Review of a minibinder against a bacterial N-acetyltransferase

An arginine stood out on the largely acidic helical face of this bacterial N-acetyltransferase, offering a binder both a positive charge and a long side chain to lie against.

Target sequence: MRNSMNIEIRECNIEDARYIYELNRDEMEYDYPFEQTIDKLERILSSKNDKVFVAIIQDIVVGYVHANDYDVIYTPHMKNIMGIAVSSKYKGNGIGKALLTEVENWAKETGAYGIRLVSGEERSGAHEFYRHCGYIENKRQINFKKIVKN

Starting binder, 65 residues: MSEEEKLKELKRLAEGTRNDLITLGYVPKIQLRNNGGKLDEEYLKKRYRKIVEEAEKRLKEILES

In silico complex, binder last:
């Protein structure tokens, strides 16, 4: 018998914001202020096209995944992984896989053809995680950006 | 725990507690939206009490380490 730790997965609510902020800061090294984070989380949670799931161990949020609808006019409907973060303090408990499974359930329940994502080229640990979870490397893409804010 | 480590943990506790309180500013708005224009006063009281209790517990852990 391997992992015996009890992991609960549920939909995120606004009261999870502090933990999501801390996961972003501590595990992903994002430097996005808390007030902006919770404002954005509120908007995301009210969107019909988004889902955020949290993983909980002993009443503590230890990971999250944010997924949304990916609709382009030249492929079937897909779900897209926007971001995933898991506390390094709880590594080895299958938390990342449990979170992805919940997105896969949402995809099945809503008739999506599958799930897609893009991951930064430098994130080799994440690439191995997705392969372990059954995801297949598809293609490489170049990320172009133009800032238009005055 | 060293004094330097305690200082670091105290700063994180203060930040976390502040963020919990900011979050509670959103809860009444969501309650009004979802509960037919009514606050859930008992839930608000419970949440504030829990934040204080958790902060006190963590403070003791840091100071006694």
């Amino acid at each position: 018998m391997r992992n015996s730790m009890n992991i609960e997965i549920r939909e995120c609510n606004i009261e999870d914001a502090r933990y999501i902020y801390e996961l972003n800061r501590d595990e992903m090294e994002y430097d996005y202020p808390f007030e902006q984070t919770i404002d954005k989380l509120e908007r995301i949670l009210s969107s019909k096209n988004d889902k955020v799931f949290v993983a909980i161990i002993q009443d503590i949020v230890v990971g999250y995944v944010h997924a949304n609808d990916y609709d382009v006019i030249y492929t079937p409907h897909m779900k897209n992984i926007m971001g995933i973060a898991v506390s390094s303090k709880y590594k080895g408990n299958g938390i990342g896989k449990a979170l992805l499974t919940e997105v896969e359930n949402w995809a099945k329940e809503t008739g999506a053809y599958g799930i897609r994502l893009v991951s930064g080229e430098e994130r080799s640990g994440a690439h191995e995680f997705y392969r372990h979870c059954g995801y297949i490397e598809n293609k490489r893409q170049i990320n172009f950006k133009k800032i238009v804010k005055n | 725990m060293s004094e330097e480590e305690k200082l670091k943990e105290l700063k994180r506790l203060a930040e976390g507690t502040r963020n919990d309180l900011i979050t509670l500013g959103y809860v009444p708005k969501i309650q009004l939206r979802n509960n037919g224009g009514k606050l859930d006063e008992e839930y608000l009281k419970k949440r504030y009490r829990k934040i204080v209790e958790e902060a006190e517990k963590r403070l003791k852990e840091i100071l006694e380490s």

All structures were computer models, and all binding effects were predicted from them rather than measured.

At the start, that arginine, target Arg18, met Asn19 and Asp20 of the binder's first helix. Further along this helix, Ile22, Thr23, Tyr26 and Ile30 covered a hydrophobic patch formed by target Ile14, Phe34 and Ile38, while basic side chains paired with the surrounding acids. The binder's second helix reached target Glu15 through Tyr43 and Arg47.

Design 1. When Tyr26Gln and Lys29Tyr went into the binder, predicted affinity fell below that of the start. In the first helix, Tyr26 had rested against target Ile38, Asp39 and Glu42 and hydrogen-bonded to Asp39, while Lys29 had formed a salt bridge with Glu42. The variant could not be placed reliably, so its new contacts were unknown. Giving up both a packed ring and a positive charge beside these acids may have been the cost.

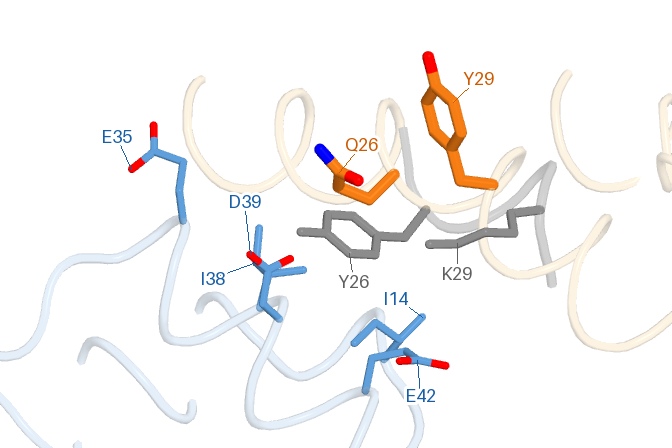
Tyr26Gln and Lys29Tyr near target Ile38, Asp39 and Glu42, with old side chains in gray, new ones in orange and target residues in blue. In every panel, a dashed line is a polar contact in that particular model; the text follows the consensus of the predictions, so the two can differ.

Design 2. Asp20Trp, Ile22Tyr and Thr23Leu seemed to diminish modelled affinity relative to the start. Binder Asp20 had paired with target Arg18, Ile22 had lain against target Phe34 and Glu35, and Thr23 against target Glu15 and Ile38. All three replacements were larger, and no dependable binding mode emerged. Crowding in the middle of the first helix, or the missing acid, could have been responsible.

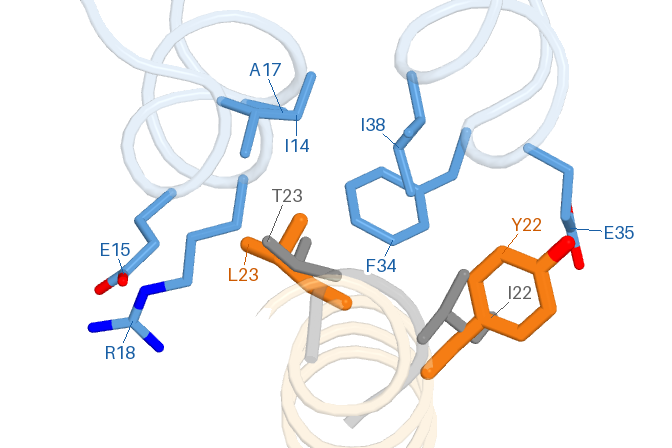
Thr23Leu and Ile22Tyr with target Glu15, Phe34, Glu35 and Ile38.

Design 3. I judged Arg18Leu with Asp20Asn a loser for predicted binding, and the start remained the best design so far. Binder Arg18 had made a salt bridge to target Glu35, and binder Asp20 another to target Arg18. Neutralizing both positions plausibly weakened the charge match, although the variant's placement was too uncertain to show what the new side chains did.

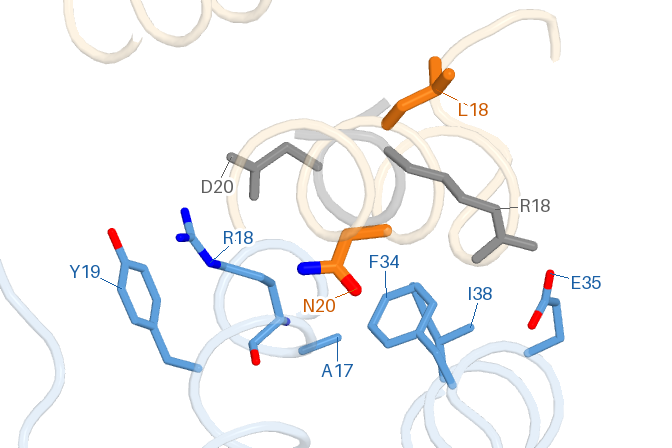
Asp20Asn and Arg18Leu, overlaid on the earlier design's pose, near target Arg18, Phe34 and Glu35.

Design 4. With Ile22Lys, Tyr26Phe and Tyr43Arg in the binder, computed affinity held about level. Lys22 kept the packing on target Phe34 and Glu35 and added a salt bridge to the latter. Phe26 lost the hydrogen bond to target Asp39 but reached Ile14, and Arg43 paired with target Glu15. Meanwhile binder Arg18 and Arg47 lost their salt bridges, Arg47 turned to the backbone of target Glu15, and Thr23 left target Ile38. The new charges apparently just took over existing partners, and the mutations were not kept.

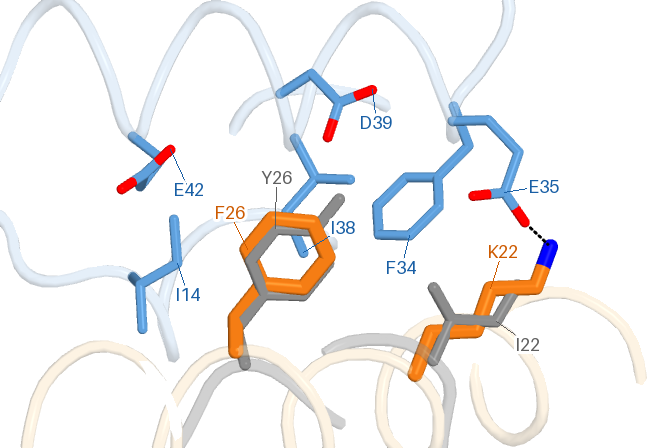
Tyr26Phe and Ile22Lys with target Ile14, Phe34, Glu35, Ile38 and Asp39.

Design 5. Tyr43Arg and Arg47Tyr appeared to lower predicted affinity against the start. This swapped the second-helix residues that had held target Glu15, Tyr43 by packing and a hydrogen bond, Arg47 by a salt bridge. The model gave no trustworthy arrangement for the variant. Since the binder's composition was unchanged, the placement of these groups presumably mattered.

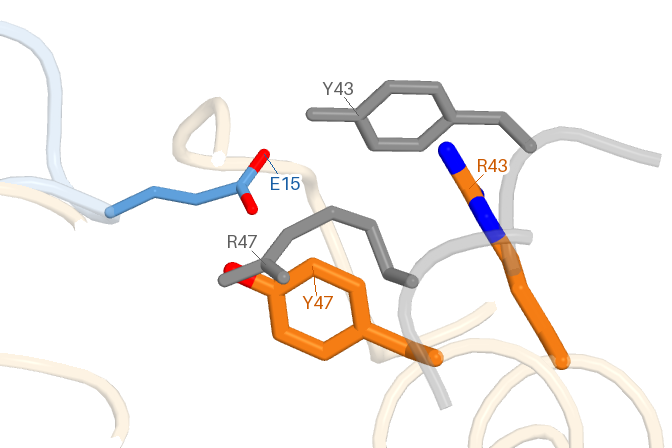
Tyr43Arg and Arg47Tyr, superimposed on the earlier design's pose, beside target Glu15.

Design 6. I counted Gly16Ala with Asn34Glu a winner for predicted binding, and it became the best design so far. In the first helix, Gly16 had only grazed target Arg18 and Glu22, whereas Ala16 set its methyl group against Arg18. Alanine also favors a helix more than glycine does. Binder position 34 had no lasting contact before or after, which made Ala16 the likelier contributor, but the two were not tested separately. Both were carried forward.

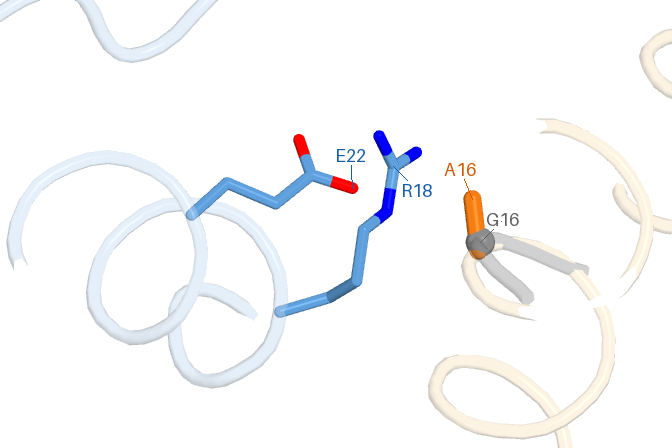
Gly16Ala beside target Arg18 and Glu22.

Design 7. When Ile30Arg and Arg47Phe were added to design 6, expected affinity fell steeply. Binder Ile30 had made hydrophobic contact with target Ile14, and Arg47 had both lain along target Glu15 and paired with its charge. The mutations thus altered a contact on each helix at once. With no credible model of the complex, the contacts could not explain the size of the drop or assign it to either mutation.

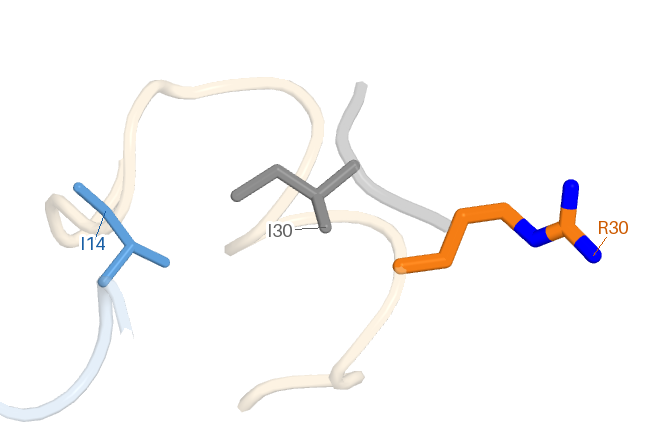
Ile30Arg, overlaid on the earlier design's pose, next to target Ile14.

Design 8. Ala16Asn, Leu21Ile and Gly25Phe seemed to weaken computed affinity compared with design 6. Of these first-helix positions, only Ala16 had been in steady contact, against target Arg18. A larger, polar side chain may have suited that spot less well than a methyl group. The variant's position on the target was unresolved, however, and the other two mutations could have contributed.

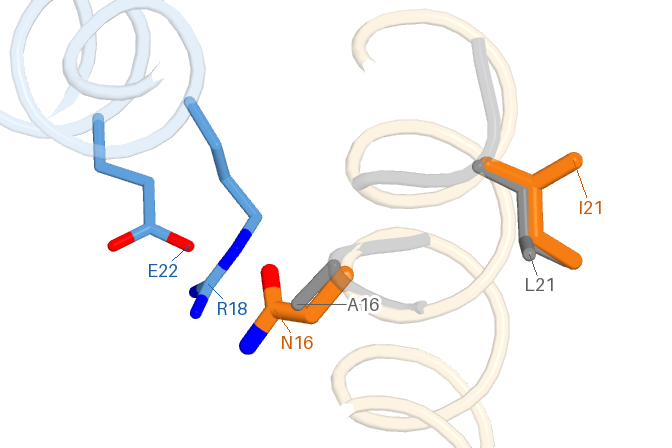
Ala16Asn and Leu21Ile with target Arg18 and Glu22.

Design 9. I rated Val27Ile, Arg47Phe and Glu54Gln a winning set for modelled binding, and all three joined the best design so far. In the second helix, Glu54 had lacked a steady partner, but Gln54 hydrogen-bonded to target Arg18 and Tyr19. Phe47 still lay against target Glu15, without the salt bridge. Val27 had also touched that glutamate, whereas Ile27 only brushed target Ile14. The amide, able to donate and accept hydrogen bonds, offered a plausible reason for the gain, though it was not isolated.

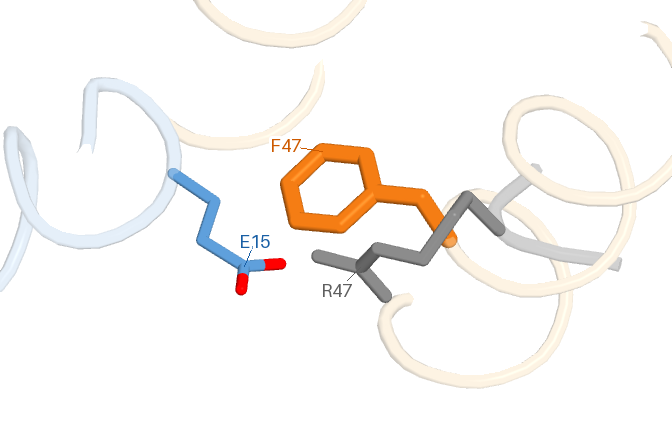
Arg47Phe beside target Glu15.

Design 10. Once Tyr26Arg and Pro28Ala were put into design 9, predicted affinity rose. Arg26 preserved the tyrosine's contact with target Ile38 and formed salt bridges with Asp39 and Glu42, a natural fit for a hydrophobic spot edged by acids. Position 28 stayed out of the interface, but removing proline may have steadied the first helix. Although binder Arg18 lost its pairing with target Glu35, this became the best design so far, with both mutations retained.

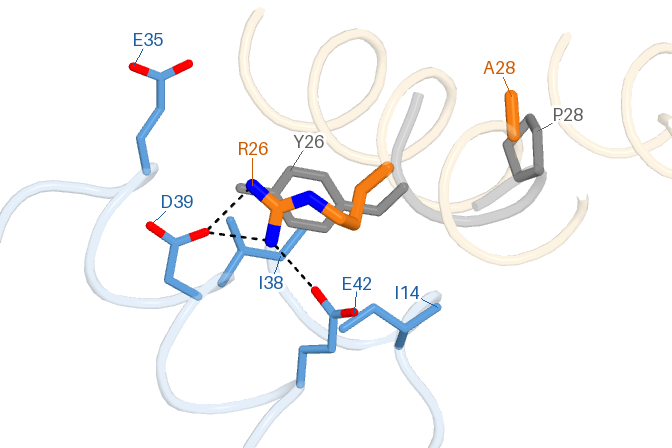
Tyr26Arg and Pro28Ala with target Glu35, Ile38, Asp39 and Glu42.

Design 11. Thr23Tyr and Arg33Tyr appeared to cut modelled affinity sharply from that of design 10. The small Thr23 had fitted against target Glu15 and Ile38, and Arg33, near the end of the first helix, had paired with target Glu42. No reliable docking was found. A ring at position 23 may have been too bulky, as leucine may have been in design 2, but removing the charge at 33 was another possible cause.

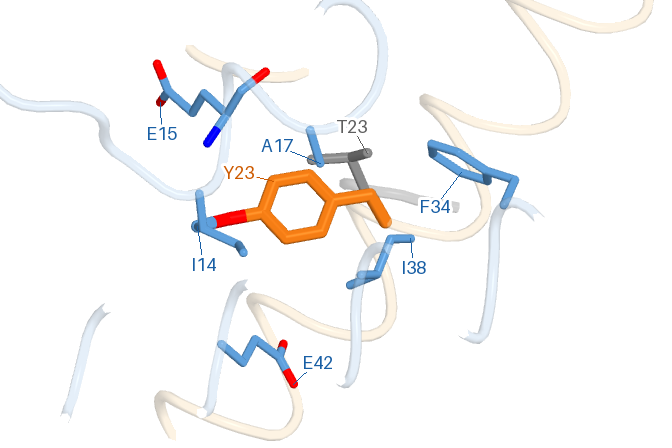
Thr23Tyr among target Ile14, Glu15, Ala17, Phe34 and Ile38.

Design 12. I called Gly25Ala with Ile30Arg neutral for predicted binding, so design 10 stayed. Position 25 remained without a regular partner. Ile30 had leaned on target Ile14 and Glu42, while Arg30 only skimmed Glu42. Binder Arg26 and Arg33 both lost their salt bridges to that glutamate, but Arg26 found target Glu35 and binder Lys50 found target Glu15. The acidic surface seemingly offered enough alternatives to offset the losses.

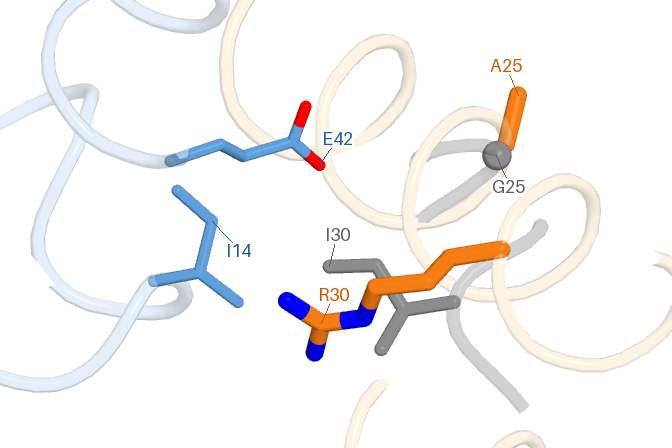
Ile30Arg and Gly25Ala with target Ile14 and Glu42.

Design 13. When Ala16Trp and Gln54Glu entered design 10, computed affinity dropped a long way. Trp16 still lay against target Arg18, and Glu54 replaced the amide's hydrogen bonds to target Arg18 and Tyr19 with a salt bridge to that arginine. Binder Arg18 regained target Glu35, while Tyr43 lost its packing on target Glu15. These contacts hardly accounted for so large a loss. The bulk of the indole or the cost of partly burying a carboxylate might have done so.

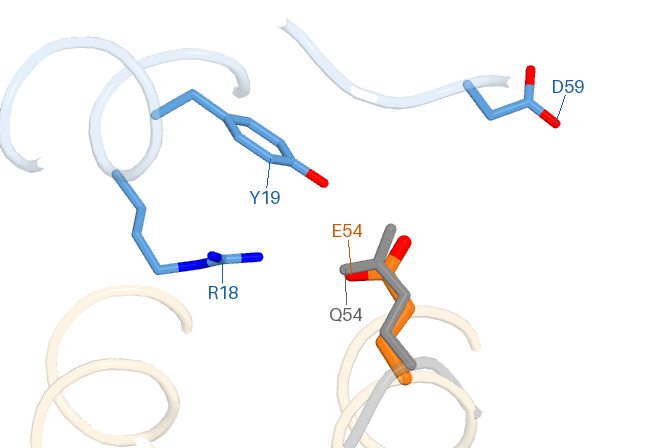
Gln54Glu near target Arg18, Tyr19 and Asp59.

Design 14. Arg26Tyr, Ile30Arg and Lys45Met seemed to leave predicted affinity intact, and design 10 was retained. Tyr26 exchanged the arginine's salt bridges for broader packing across target Ile14, Ile38 and Glu42 and a hydrogen bond to Glu42. Arg30 kept contact with target Glu42 but not Ile14, and position 45 stayed clear of the target. Binder Glu34 came close to the like-charged target Glu42, binder Glu15 lost target Tyr21, and Thr23 lost target Ile38. The ring may have compensated by covering the surface that Ile30 vacated.

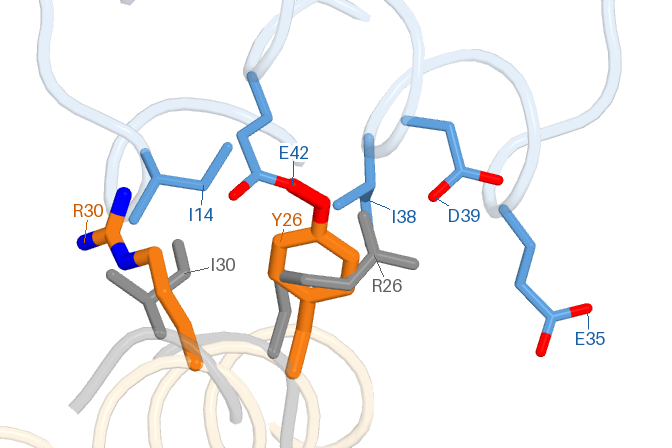
Arg26Tyr and Ile30Arg with target Ile14, Ile38, Asp39 and Glu42.

Design 15. I judged Ala16Asn, Gly25Phe and Gln54Glu a heavy loser for modelled binding against design 10. Asn16 stayed on target Arg18 and added packing and a hydrogen bond with target Glu22, while Phe25 found no stable contact. Glu54 paired with target Arg18 and kept the hydrogen bond to Tyr19. Binder Arg18 recovered target Glu35, but binder Glu15 lost its hydrogen bond to target Tyr21. The contacts did not explain the fall. As in design 13, a larger residue at 16 came with an acid at 54, and their effects could not be separated.

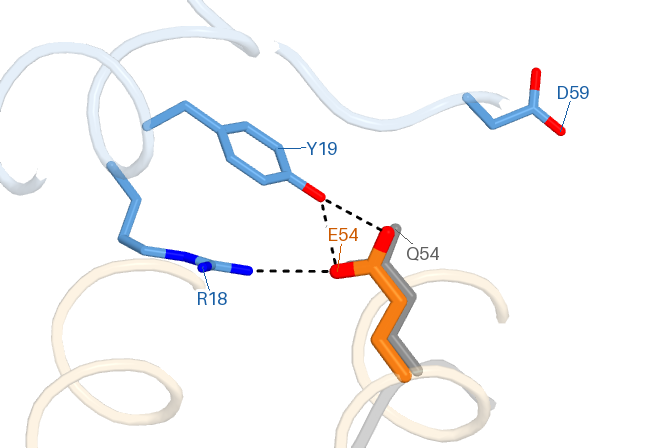
Gln54Glu with target Arg18, Tyr19 and Asp59.

Design 16. With Glu15Asp and Asn19Ile in the first helix, expected affinity fell far below that of design 10. The shorter Asp15 kept the salt bridge to target Arg25 but lost the hydrogen bond to Tyr21. Ile19 touched target Arg18 and Phe34, as asparagine had, and also Tyr21, while binder Ile22 came away from target Glu35. Reduced reach at 15 or a branched, nonpolar group at 19 may have disturbed the fit.

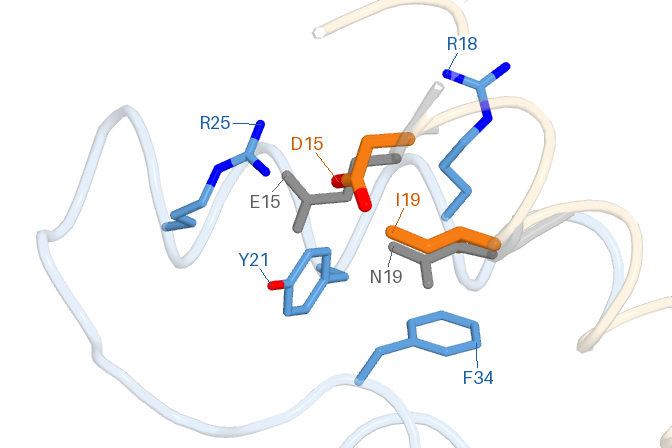
Asn19Ile and Glu15Asp with target Arg18, Tyr21, Arg25 and Phe34.

Design 10 was the best overall, with a confidently modelled interface and far better predicted binding than the start. It carried Gly16Ala, Tyr26Arg, Val27Ile, Pro28Ala, Asn34Glu, Arg47Phe and Glu54Gln.

Final sequence: MSEEEKLKELKRLAEATRNDLITLGRIAKIQLRENGGKLDEEYLKKFYRKIVEQAEKRLKEILES

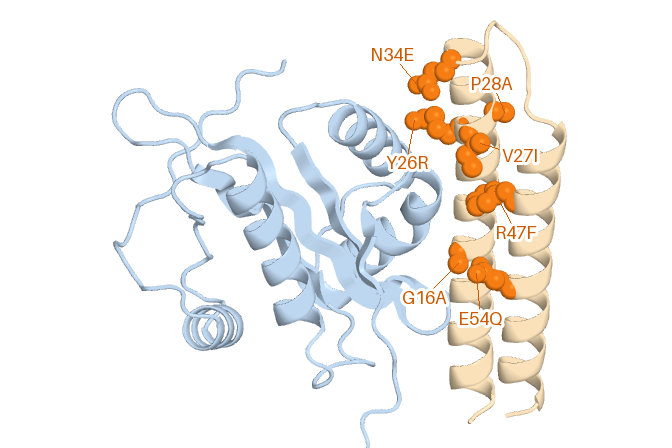
The whole final complex, with the target in pale blue, the binder in pale orange and side chains that differ from the start as orange spheres.

The predictions favored a binder that surrounded target Arg18 with a small Ala16, a polar Asn19, an acidic Asp20 and a neutral Gln54 that also reached target Tyr19. Binder Ile22, a compact Thr23 and Ile30 covered the hydrophobic patch, and Arg26 and Arg33 met the acids beside it. Tyrosine at 26 and arginine at 30 were tolerated in some combinations. Binder Tyr43 and Phe47 supplied rings against target Glu15, binder Glu15 had the length to engage both target Tyr21 and Arg25, and binder Arg12 paired with target Asp26.

The predictions disfavored designs that enlarged Ala16 or Thr23, removed the acid at 20, restored the acid at 54, or shortened Glu15 while making position 19 hydrophobic. Each of these warnings came from combined mutations, so none was established for a single position. Extra salt bridges did not reliably improve predicted binding, and the models appeared to favor a close fit around the target's arginine over simply adding charge.